The target is a 4Fe-4S ferredoxin-type domain-containing protein from Sutterellaceae, possibly a single domain of it. The site is a patch of loops bordered by helices and strands, and the binder is a 64-residue miniprotein that meets it with two helices.

Target sequence: MKKLGFVFDARRCNGCRACVIACKEQQKTPDGVWLRQVKETPNQMMWLSVACNHCEKPACVPACPVKAYTQEPDGLVVQDHAKCIGCQACIAACPFKAPVFDPASKKVFKCDGCIKLLAAGKQPACVQACTQGALQFGPITELKKKYPEAVVAGFEWANKYFGYPANSQTEPHLVIVPLN

Starting binder: QPKKYYEFRRIVRAYNKELDKIVEKMEKAKTKKEYRKLRKEYIEAQEKQWKYHRENEYLLDIYQ

Folding the sequences together gives this model.
């Protein structure tokens, strides 16, 4: 089975945060818990929309003492939320700090790739909400072929302007197309 | 046209400030009714930004 991942195309993003709200509403996360976030540069001219990258070598999986995370055959990293004890080890281990702790429930939440929508033959909520086409979802190998020059350059751009981790050993299933 | 590109991004940024204020209120909403009212305000503001962006996207170097 081909492993799934995302594209974020910085050239198309306008910073509207529709992806953030759609994710919140689809995943029904507690108040204050936002699994997808849009980062903005100080000059407010560039944006980066990020969430869990469903890595090839996910650090969150071995870090969880209750084994709440499973890497599915399609590469999506899914949490069994009922097992979560709120220790936050997955947040500490993730280079992107993608899992989010909710102090009210004392549990951690993370993007699951919208597995319920995928089971219904639909795209992730953030992708559906992105009217500009900045977010795309599909087999990571095909997405890398679509933007071959962006595979390295995109993370260098995101690191330079947003401090987003580059060269992570987890091998994120994300292609960033940089704004030139 | 560097001036036109900067003006385009500046206006998009102004829309973003309005959207951010609405999202902040949504985060603080105490009832589902209040949240849904703010969600409608967000949609209306987003449609204005989206229309402006679409009408002016030819100014973006990223499509070259």
């Amino acid at each position: 089975m081909k492993k799934l991942g995302f594209v974020f195309d910085a050239r198309r993003c306008n910073g509207c945060r529709a992806c953030v709200i759609a994710c919140k509403e689809q995943q029904k996360t507690p108040d204050g818990v936002w699994l997808r976030q849009v980062k903005e540069t100080p000059n407010q001219m560039m944006w980066l929309s990020v969430a869990c990258n469903h890595c090839e070598k996910p650090a969150c999986v071995p870090a969880c003492p209750v084994k709440a995370y499973t890497q599915e055959p399609d590469g999506l990293v899914v949490q069994d939320h009922a097992k979560c004890i709120g220790c936050q080890a997955c947040i500490a281990a993730c280079p992107f700090k993608a899992p989010v702790f909710d102090p009210a429930s004392k549990k951690v939440f993370k993007c699951d790739g919208c597995i319920k929508l995928l089971a219904a033959g639909k795209q992730p909520a953030c992708v559906q909400a992105c009217t500009q086409g900045a977010l795309q979802f599909g087999p990571i190998t095909e997405l890398k072929k679509k933007y071959p020059e962006a595979v390295v350059a995109g993370f260098e751009w995101a690191n330079k302007y947003f401090g987003y981790p580059a060269n992570s050993q987890t091998e994120p299933h994300l292609v960033i197309v940089p704004l030139n | 046209q560097p001036k036109k590109y900067y003006e385009f991004r500046r206006i998009v940024r102004a829309y973003n400030k309005e959207l951010d204020k609405i999202v902040e209120k949504m985060e603080k909403a105490k009832t589902k009714k209040e949240y849904r009212k703010l969600r409608k305000e967000y949609i209306e503001a987003q449609e204005k930004q989206w229309k402006y962006h679409r009408e002016n996207e030819y100014l973006l170097d990223i499509y070259q």

The site includes target loop residues R11, R12, N14 to R17, W34, T131 and Q132, helical A18, I21, E25 and P42, and strand residues E40, M45 and W47. All structures and outcomes here are unverified predictions, computed rather than measured. Each round edits the working design, the best binder so far, and is compared with it.

On binder helix 2, Y35 hydrogen-bonds to target E25. How would Y35Q change the interaction with the target?

It is predicted to weaken it, and the variant cannot be placed reliably. Glutamine can also donate a hydrogen bond, but it probably lacks the reach and rigidity of the tyrosine ring.

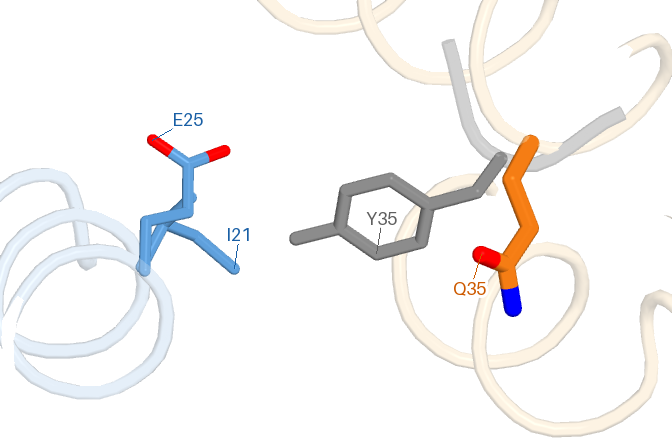
Y35Q beside target I21 and E25, with the old side chain gray, the new one orange and target residues blue. The close-ups each come from a single predicted structure, whose polar contacts are dashed; some don't hold up in repeat predictions, and the text doesn't count them.

R9, on binder helix 1, rests against target M45 and W47. Would you keep the R9H variant or drop it?

Drop it; predicted binding suffers, and the binder's position becomes uncertain. Arginine's long side chain can lie along methionine and tryptophan, which the shorter histidine may be unable to do.

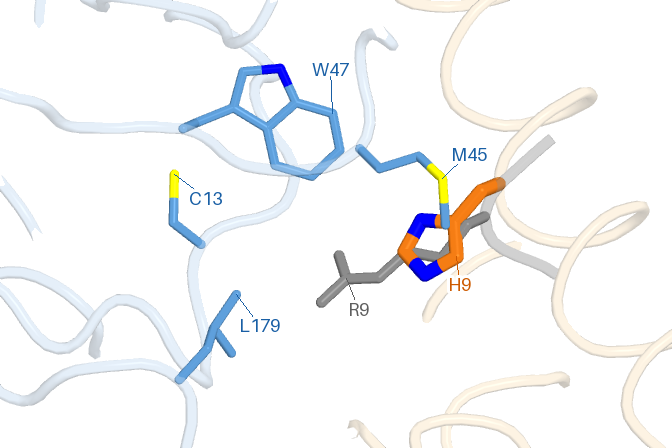
R9H with target C13, M45, W47 and L179.

Y42, on binder helix 2, hydrogen-bonds to the backbone of target C16 and A18 and leans on I21. Would Y42R hurt how the binder sticks?

Yes, it is predicted to hurt, and no dependable arrangement emerges. Tyrosine combines a flat packing surface with a precisely held hydroxyl, and a flexible, charged arginine probably replaces neither.

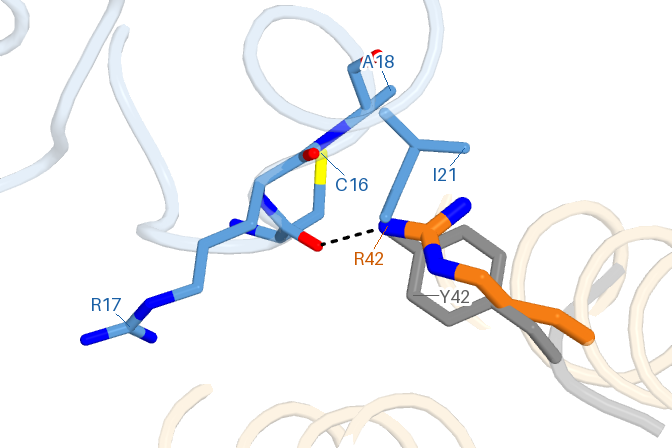
Y42R with target C16, R17, A18 and I21.

Near the end of binder helix 2, L60 only grazes target R11. Can you tell whether L60I damages the interface?

It doesn't; predicted binding improves greatly, and L60I joins the working design. I60 sits against target R11 and R12, and binder D61 gains a salt bridge with R12. Binder Y42 also gains contact with target A18, and binder Q49 with target N14. Isoleucine branches closer to the backbone, which may suit the arginines' hydrocarbon stems and help seat the whole helix.

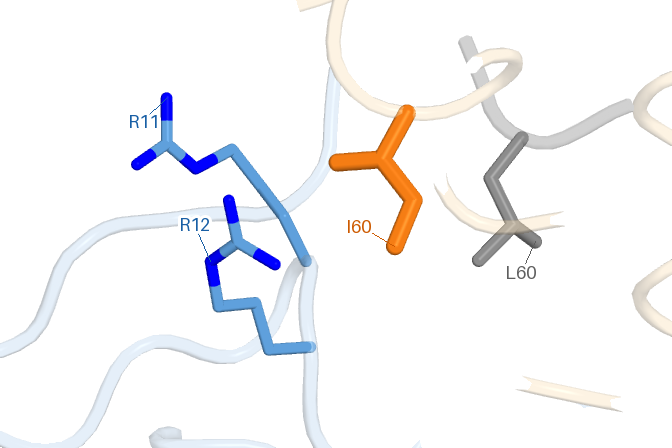
L60I with target R11 and R12.

R39, on binder helix 2, lies against target I21 and E25 and forms a salt bridge with E25. Does R39L leave binding better or worse?

Much worse, by prediction. L39 hardly reaches either residue, and binder R9 and V23 lose contacts with target C13 and R17. Small gains at binder Q46 and W50 do not compensate. Leucine is hydrophobic enough for I21, but the position seems to need length and positive charge.

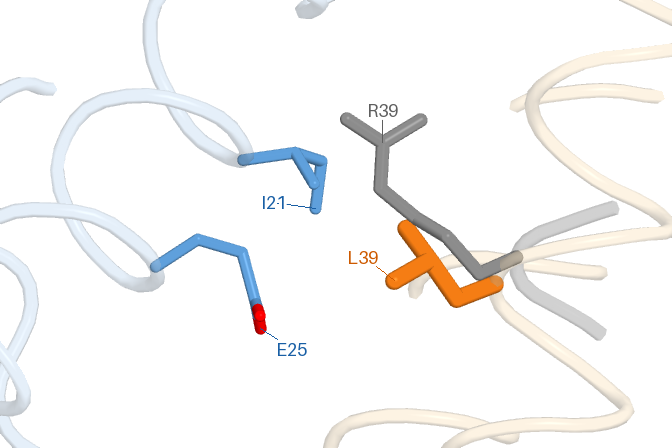
R39L with target I21 and E25.

M26, on binder helix 1, nestles against target I21. What would M26D do to the interaction?

It is expected to weaken it severely, leaving no trustworthy placement. Aspartate is short and costly to strip of water, so it is probably a poor neighbor for a nonpolar isoleucine.

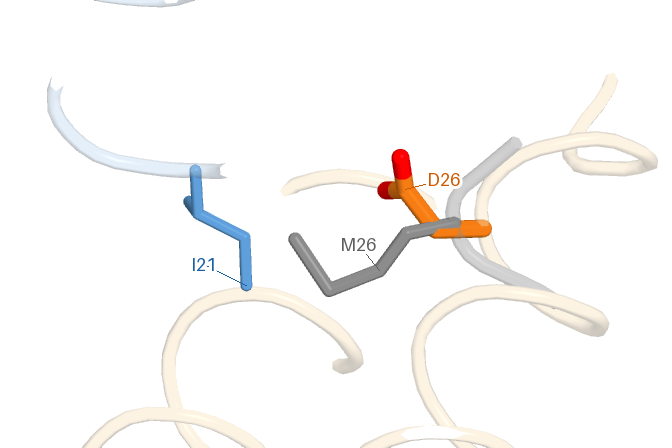
M26D, laid onto the earlier design's pose, beside target I21.

Binder R39 still spans target I21 and E25, pairing its charge with the latter. Would you keep or drop R39H?

Drop it; modelled binding suffers badly. H39 touches E25 but loses both the salt bridge and I21, and binder V23 leaves target R17. Histidine is shorter and mostly neutral, which again suggests that reach and charge matter.

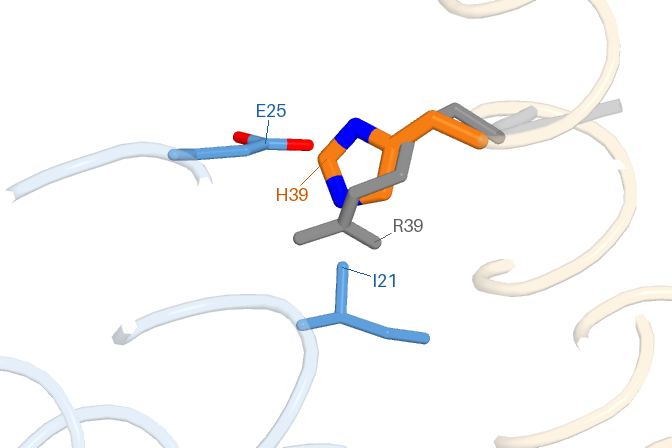
R39H with target I21 and E25.

D61, on binder helix 2, forms a salt bridge with target R12. Would D61E hurt the binder's hold?

Yes, the prediction is weaker binding. E61 only brushes R12, and new contacts from binder Q46 and Q49 to target C16 and N14 do not make up for it. The charge is unchanged, so the extra methylene likely carries the carboxylate out of position.

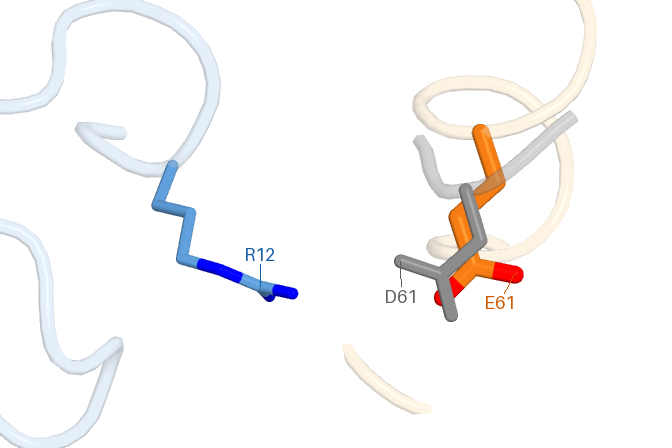
D61E with target R12.

One turn earlier, binder E57 also forms a salt bridge with target R12. Does E57W damage the interface?

Yes, predicted binding falls sharply, and the complex has no clear geometry. Tryptophan can stack on arginine, but here it removes a complementary charge and may be too bulky.

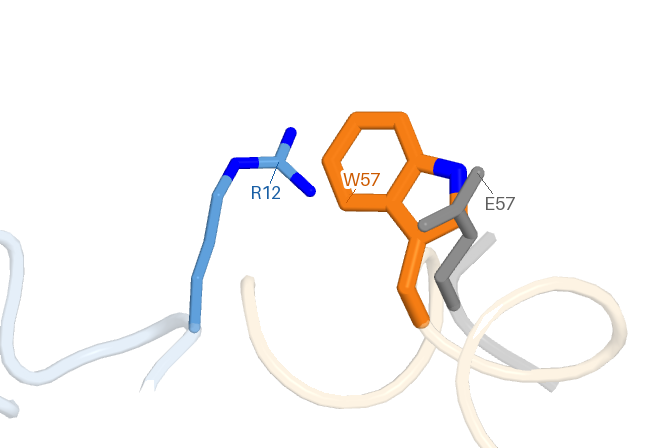
E57W, laid onto the earlier design's pose, beside target R12.

Q49, on binder helix 2, touches and hydrogen-bonds to target N14. Tell me whether Q49H leaves binding better or worse.

Far worse, as computed. H49 holds no consistent contact, and binder N16 loses its hydrogen bond to the N14 backbone, despite gains at binder V12, K17 and H53. A stiff ring probably cannot follow glutamine's flexible amide into the polar network around N14.

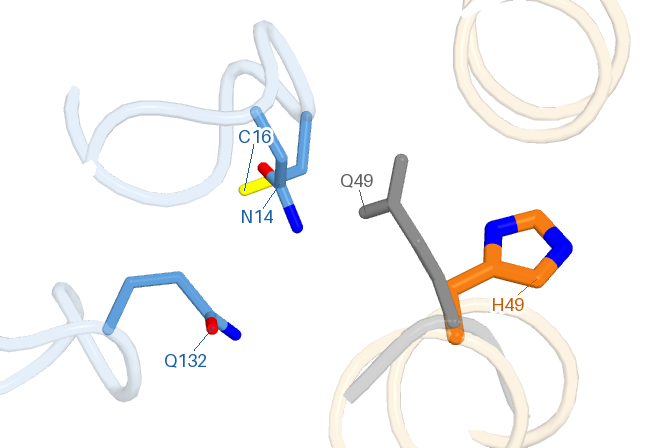
Q49H with target N14, C16 and Q132.

L19, on binder helix 1, covers target C16. How would L19N affect the interaction?

It should weaken it greatly, according to the prediction, which finds no convincing fit. Asparagine is similar in size but polar and less comfortable in a helix, so it likely spoils a hydrophobic contact.

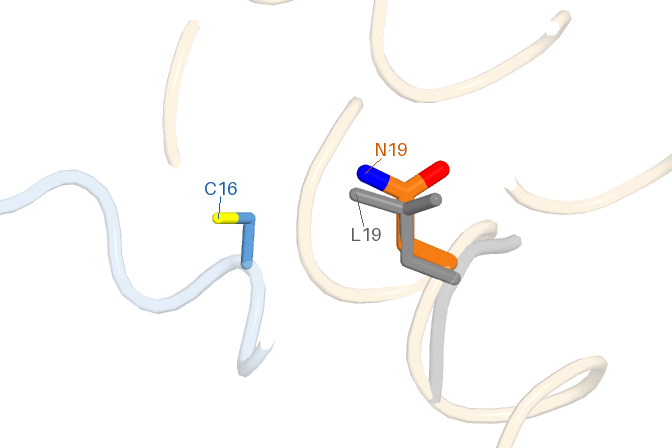
L19N with target C16.

In the working design, binder Y35 both hydrogen-bonds to target E25 and rests on it. Is Y35V one to keep or drop?

Drop it; expected binding is far weaker, with the docking left in doubt. Valine is short and has no side-chain donor. Together with the glutamine result, this suggests that E25 needs a donor held well out from the helix.

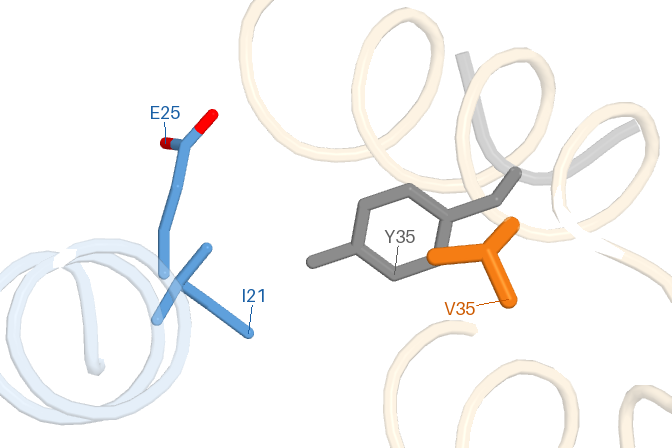
Y35V with target I21 and E25.

E27, on binder helix 1, lies against target W34. Would E27D hurt how the binder sticks?

Yes, it is predicted to hurt a great deal. D27 still touches W34, and the only contact lost is between binder V23 and target R17. That hardly explains so large a drop, though aspartate's poorer helix propensity may contribute.

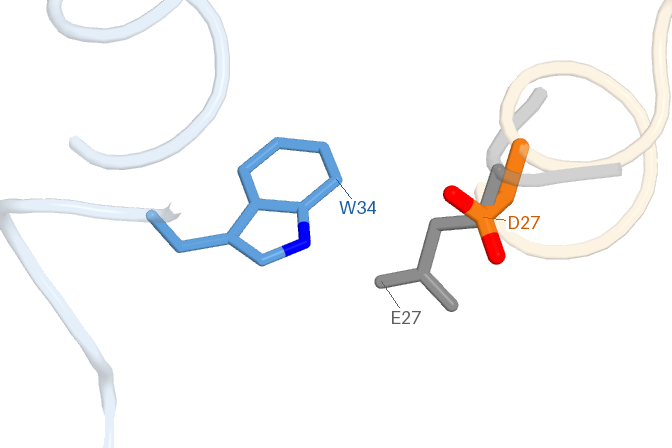
E27D with target W34.

Return to binder R39, with its contact to target I21 and salt bridge to E25. Can you tell whether R39W damages the interface?

Yes, modelled binding suffers heavily, and the binder finds no settled position. Bulk appears to be no substitute for charge: leucine, histidine and tryptophan all lack arginine's long, positive side chain.

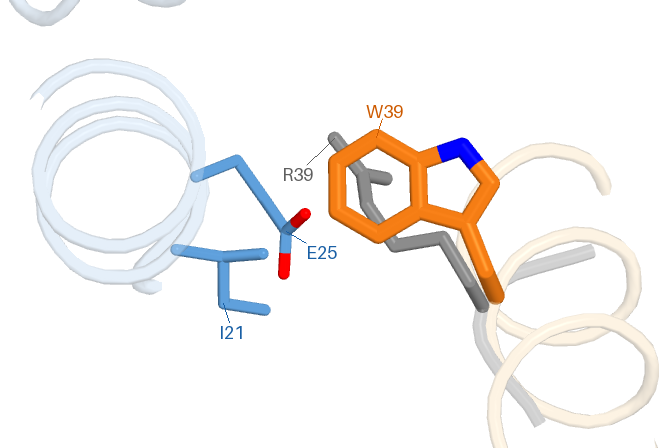
R39W with target I21 and E25.

R13, on binder helix 1, touches target Q44, while binder Y35 bonds to target E25. Does R13F/Y35E leave binding better or worse?

Much worse, in the prediction, and the variant's placement is unreliable. Y35E would set a negative charge beside E25, at a position already sensitive to change, so it is a plausible cause. Because the edits come together, neither can be blamed alone.

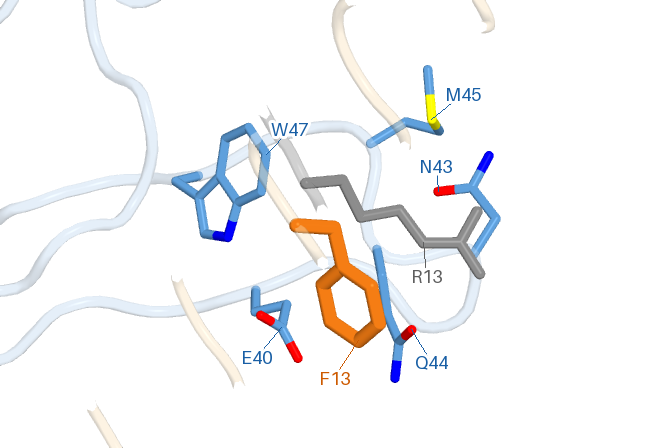
R13F, one of the paired edits, with target E40, N43, Q44, M45 and W47.

N16, on binder helix 1, hydrogen-bonds to the backbone of target N14 and sits against G15. How would N16Y change the interaction?

It is predicted to weaken it. Y16 touches target G15, R17, E40 and W47, but the bond to N14 goes, as does one from binder R9 to the target C13 backbone. The ring may crowd a close approach to the loop, so touching more residues need not mean fitting better.

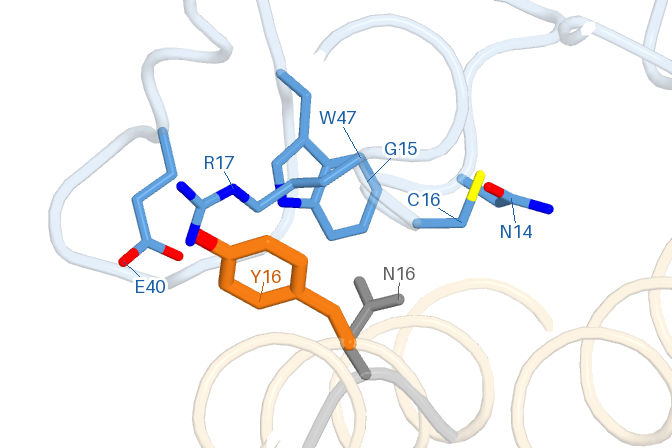
N16Y with target N14, G15, C16, R17, E40 and W47.

Binder N16 is still bonded to the target N14 backbone, next to G15. Would you keep the N16S variant or drop it?

Keep it; predicted binding improves greatly, and N16S joins L60I in the working design. S16 hydrogen-bonds to target R17 and the G15 backbone, and fits against G15 and W47. Binder V12, K17 and D20 gain contacts with target W47, E40 and R17 respectively, while binder R9 leaves W47 and binder R13 leaves Q44. Serine's small size probably lets the helix settle closer while its hydroxyl finds new partners.

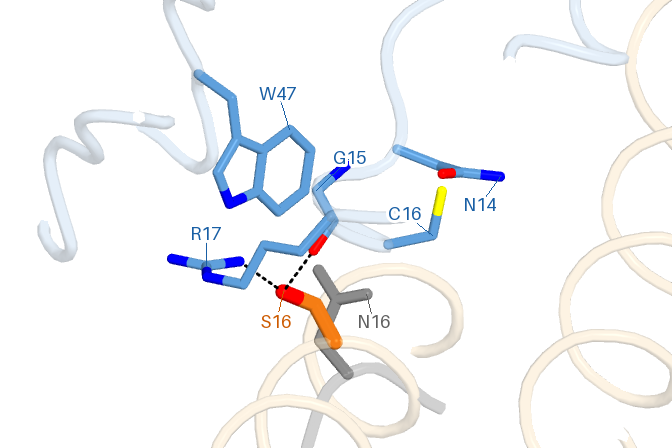
N16S with target N14, G15, C16, R17 and W47.

Binder R13 now hydrogen-bonds to the target P42 backbone and lies on M45 and W47. On helix 2, binder H53 hydrogen-bonds to target N14 and touches N14 and Q132. Would R13F/H53Y hurt how the binder sticks?

No, it is predicted to help, and both edits are carried forward. F13 lies against target E40, P42, M45 and W47, a largely nonpolar surface that should suit a phenyl ring. Y53 stays against N14 and Q132 and hydrogen-bonds to the target R12 backbone, though binder K17 loses its salt bridge with E40. Either edit or both could supply the gain. R13F is at least tolerated here, which adds to the suspicion of Y35E.

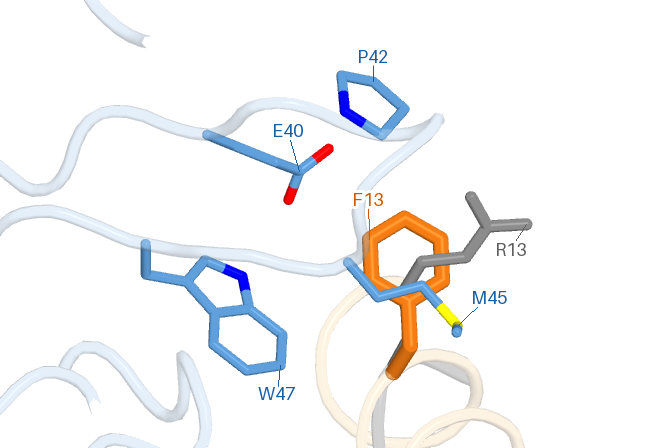
R13F, one of the paired edits, with target E40, P42, M45 and W47.

The best design overall carries R13F/N16S/H53Y/L60I. Its interface is confidently modelled, and it is predicted to bind far better than the starting binder.

Final binder: QPKKYYEFRRIVFAYSKELDKIVEKMEKAKTKKEYRKLRKEYIEAQEKQWKYYRENEYLIDIYQ

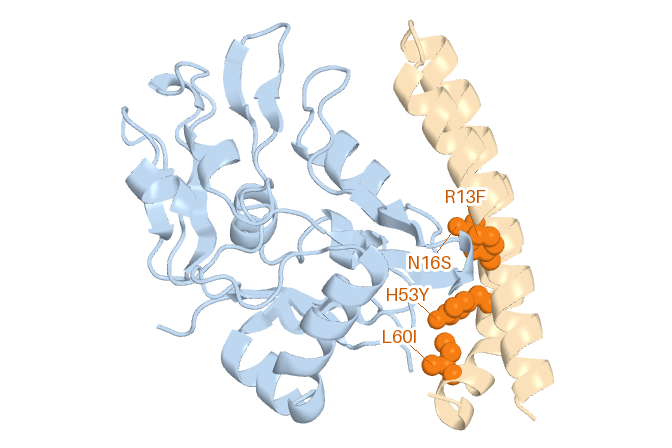
The whole final complex, with the target pale blue, the binder pale orange and side chains that differ from the start as orange spheres.

What does this target want from a binder? On helix 1, the predictions favor a long arginine at 9 beside target M45, a small hydroxyl-bearing residue at 16 against the G15 loop, hydrophobic residues at 19 and 26 over target C16 and I21, and glutamate at 27 beside target W34.

On helix 2, they favor tyrosine at 35 and arginine at 39 for target E25, tyrosine at 42 for the target backbone at C16 and A18, and glutamine at 49 for target N14. Around target R11 and R12, they favor isoleucine at 60 and an acid at 57. Aspartate beats glutamate at 61, although its salt bridge is absent from the final model. Phenylalanine at 13 and tyrosine at 53 are favored as a pair.

The predictions argue against polar residues at 19 or 26, large rings at 16 or 57, and removing the charge at 39 or the tyrosines at 35 and 42. Even conservative edits deserve care, since one methylene or a shifted branch can change the predicted fit substantially.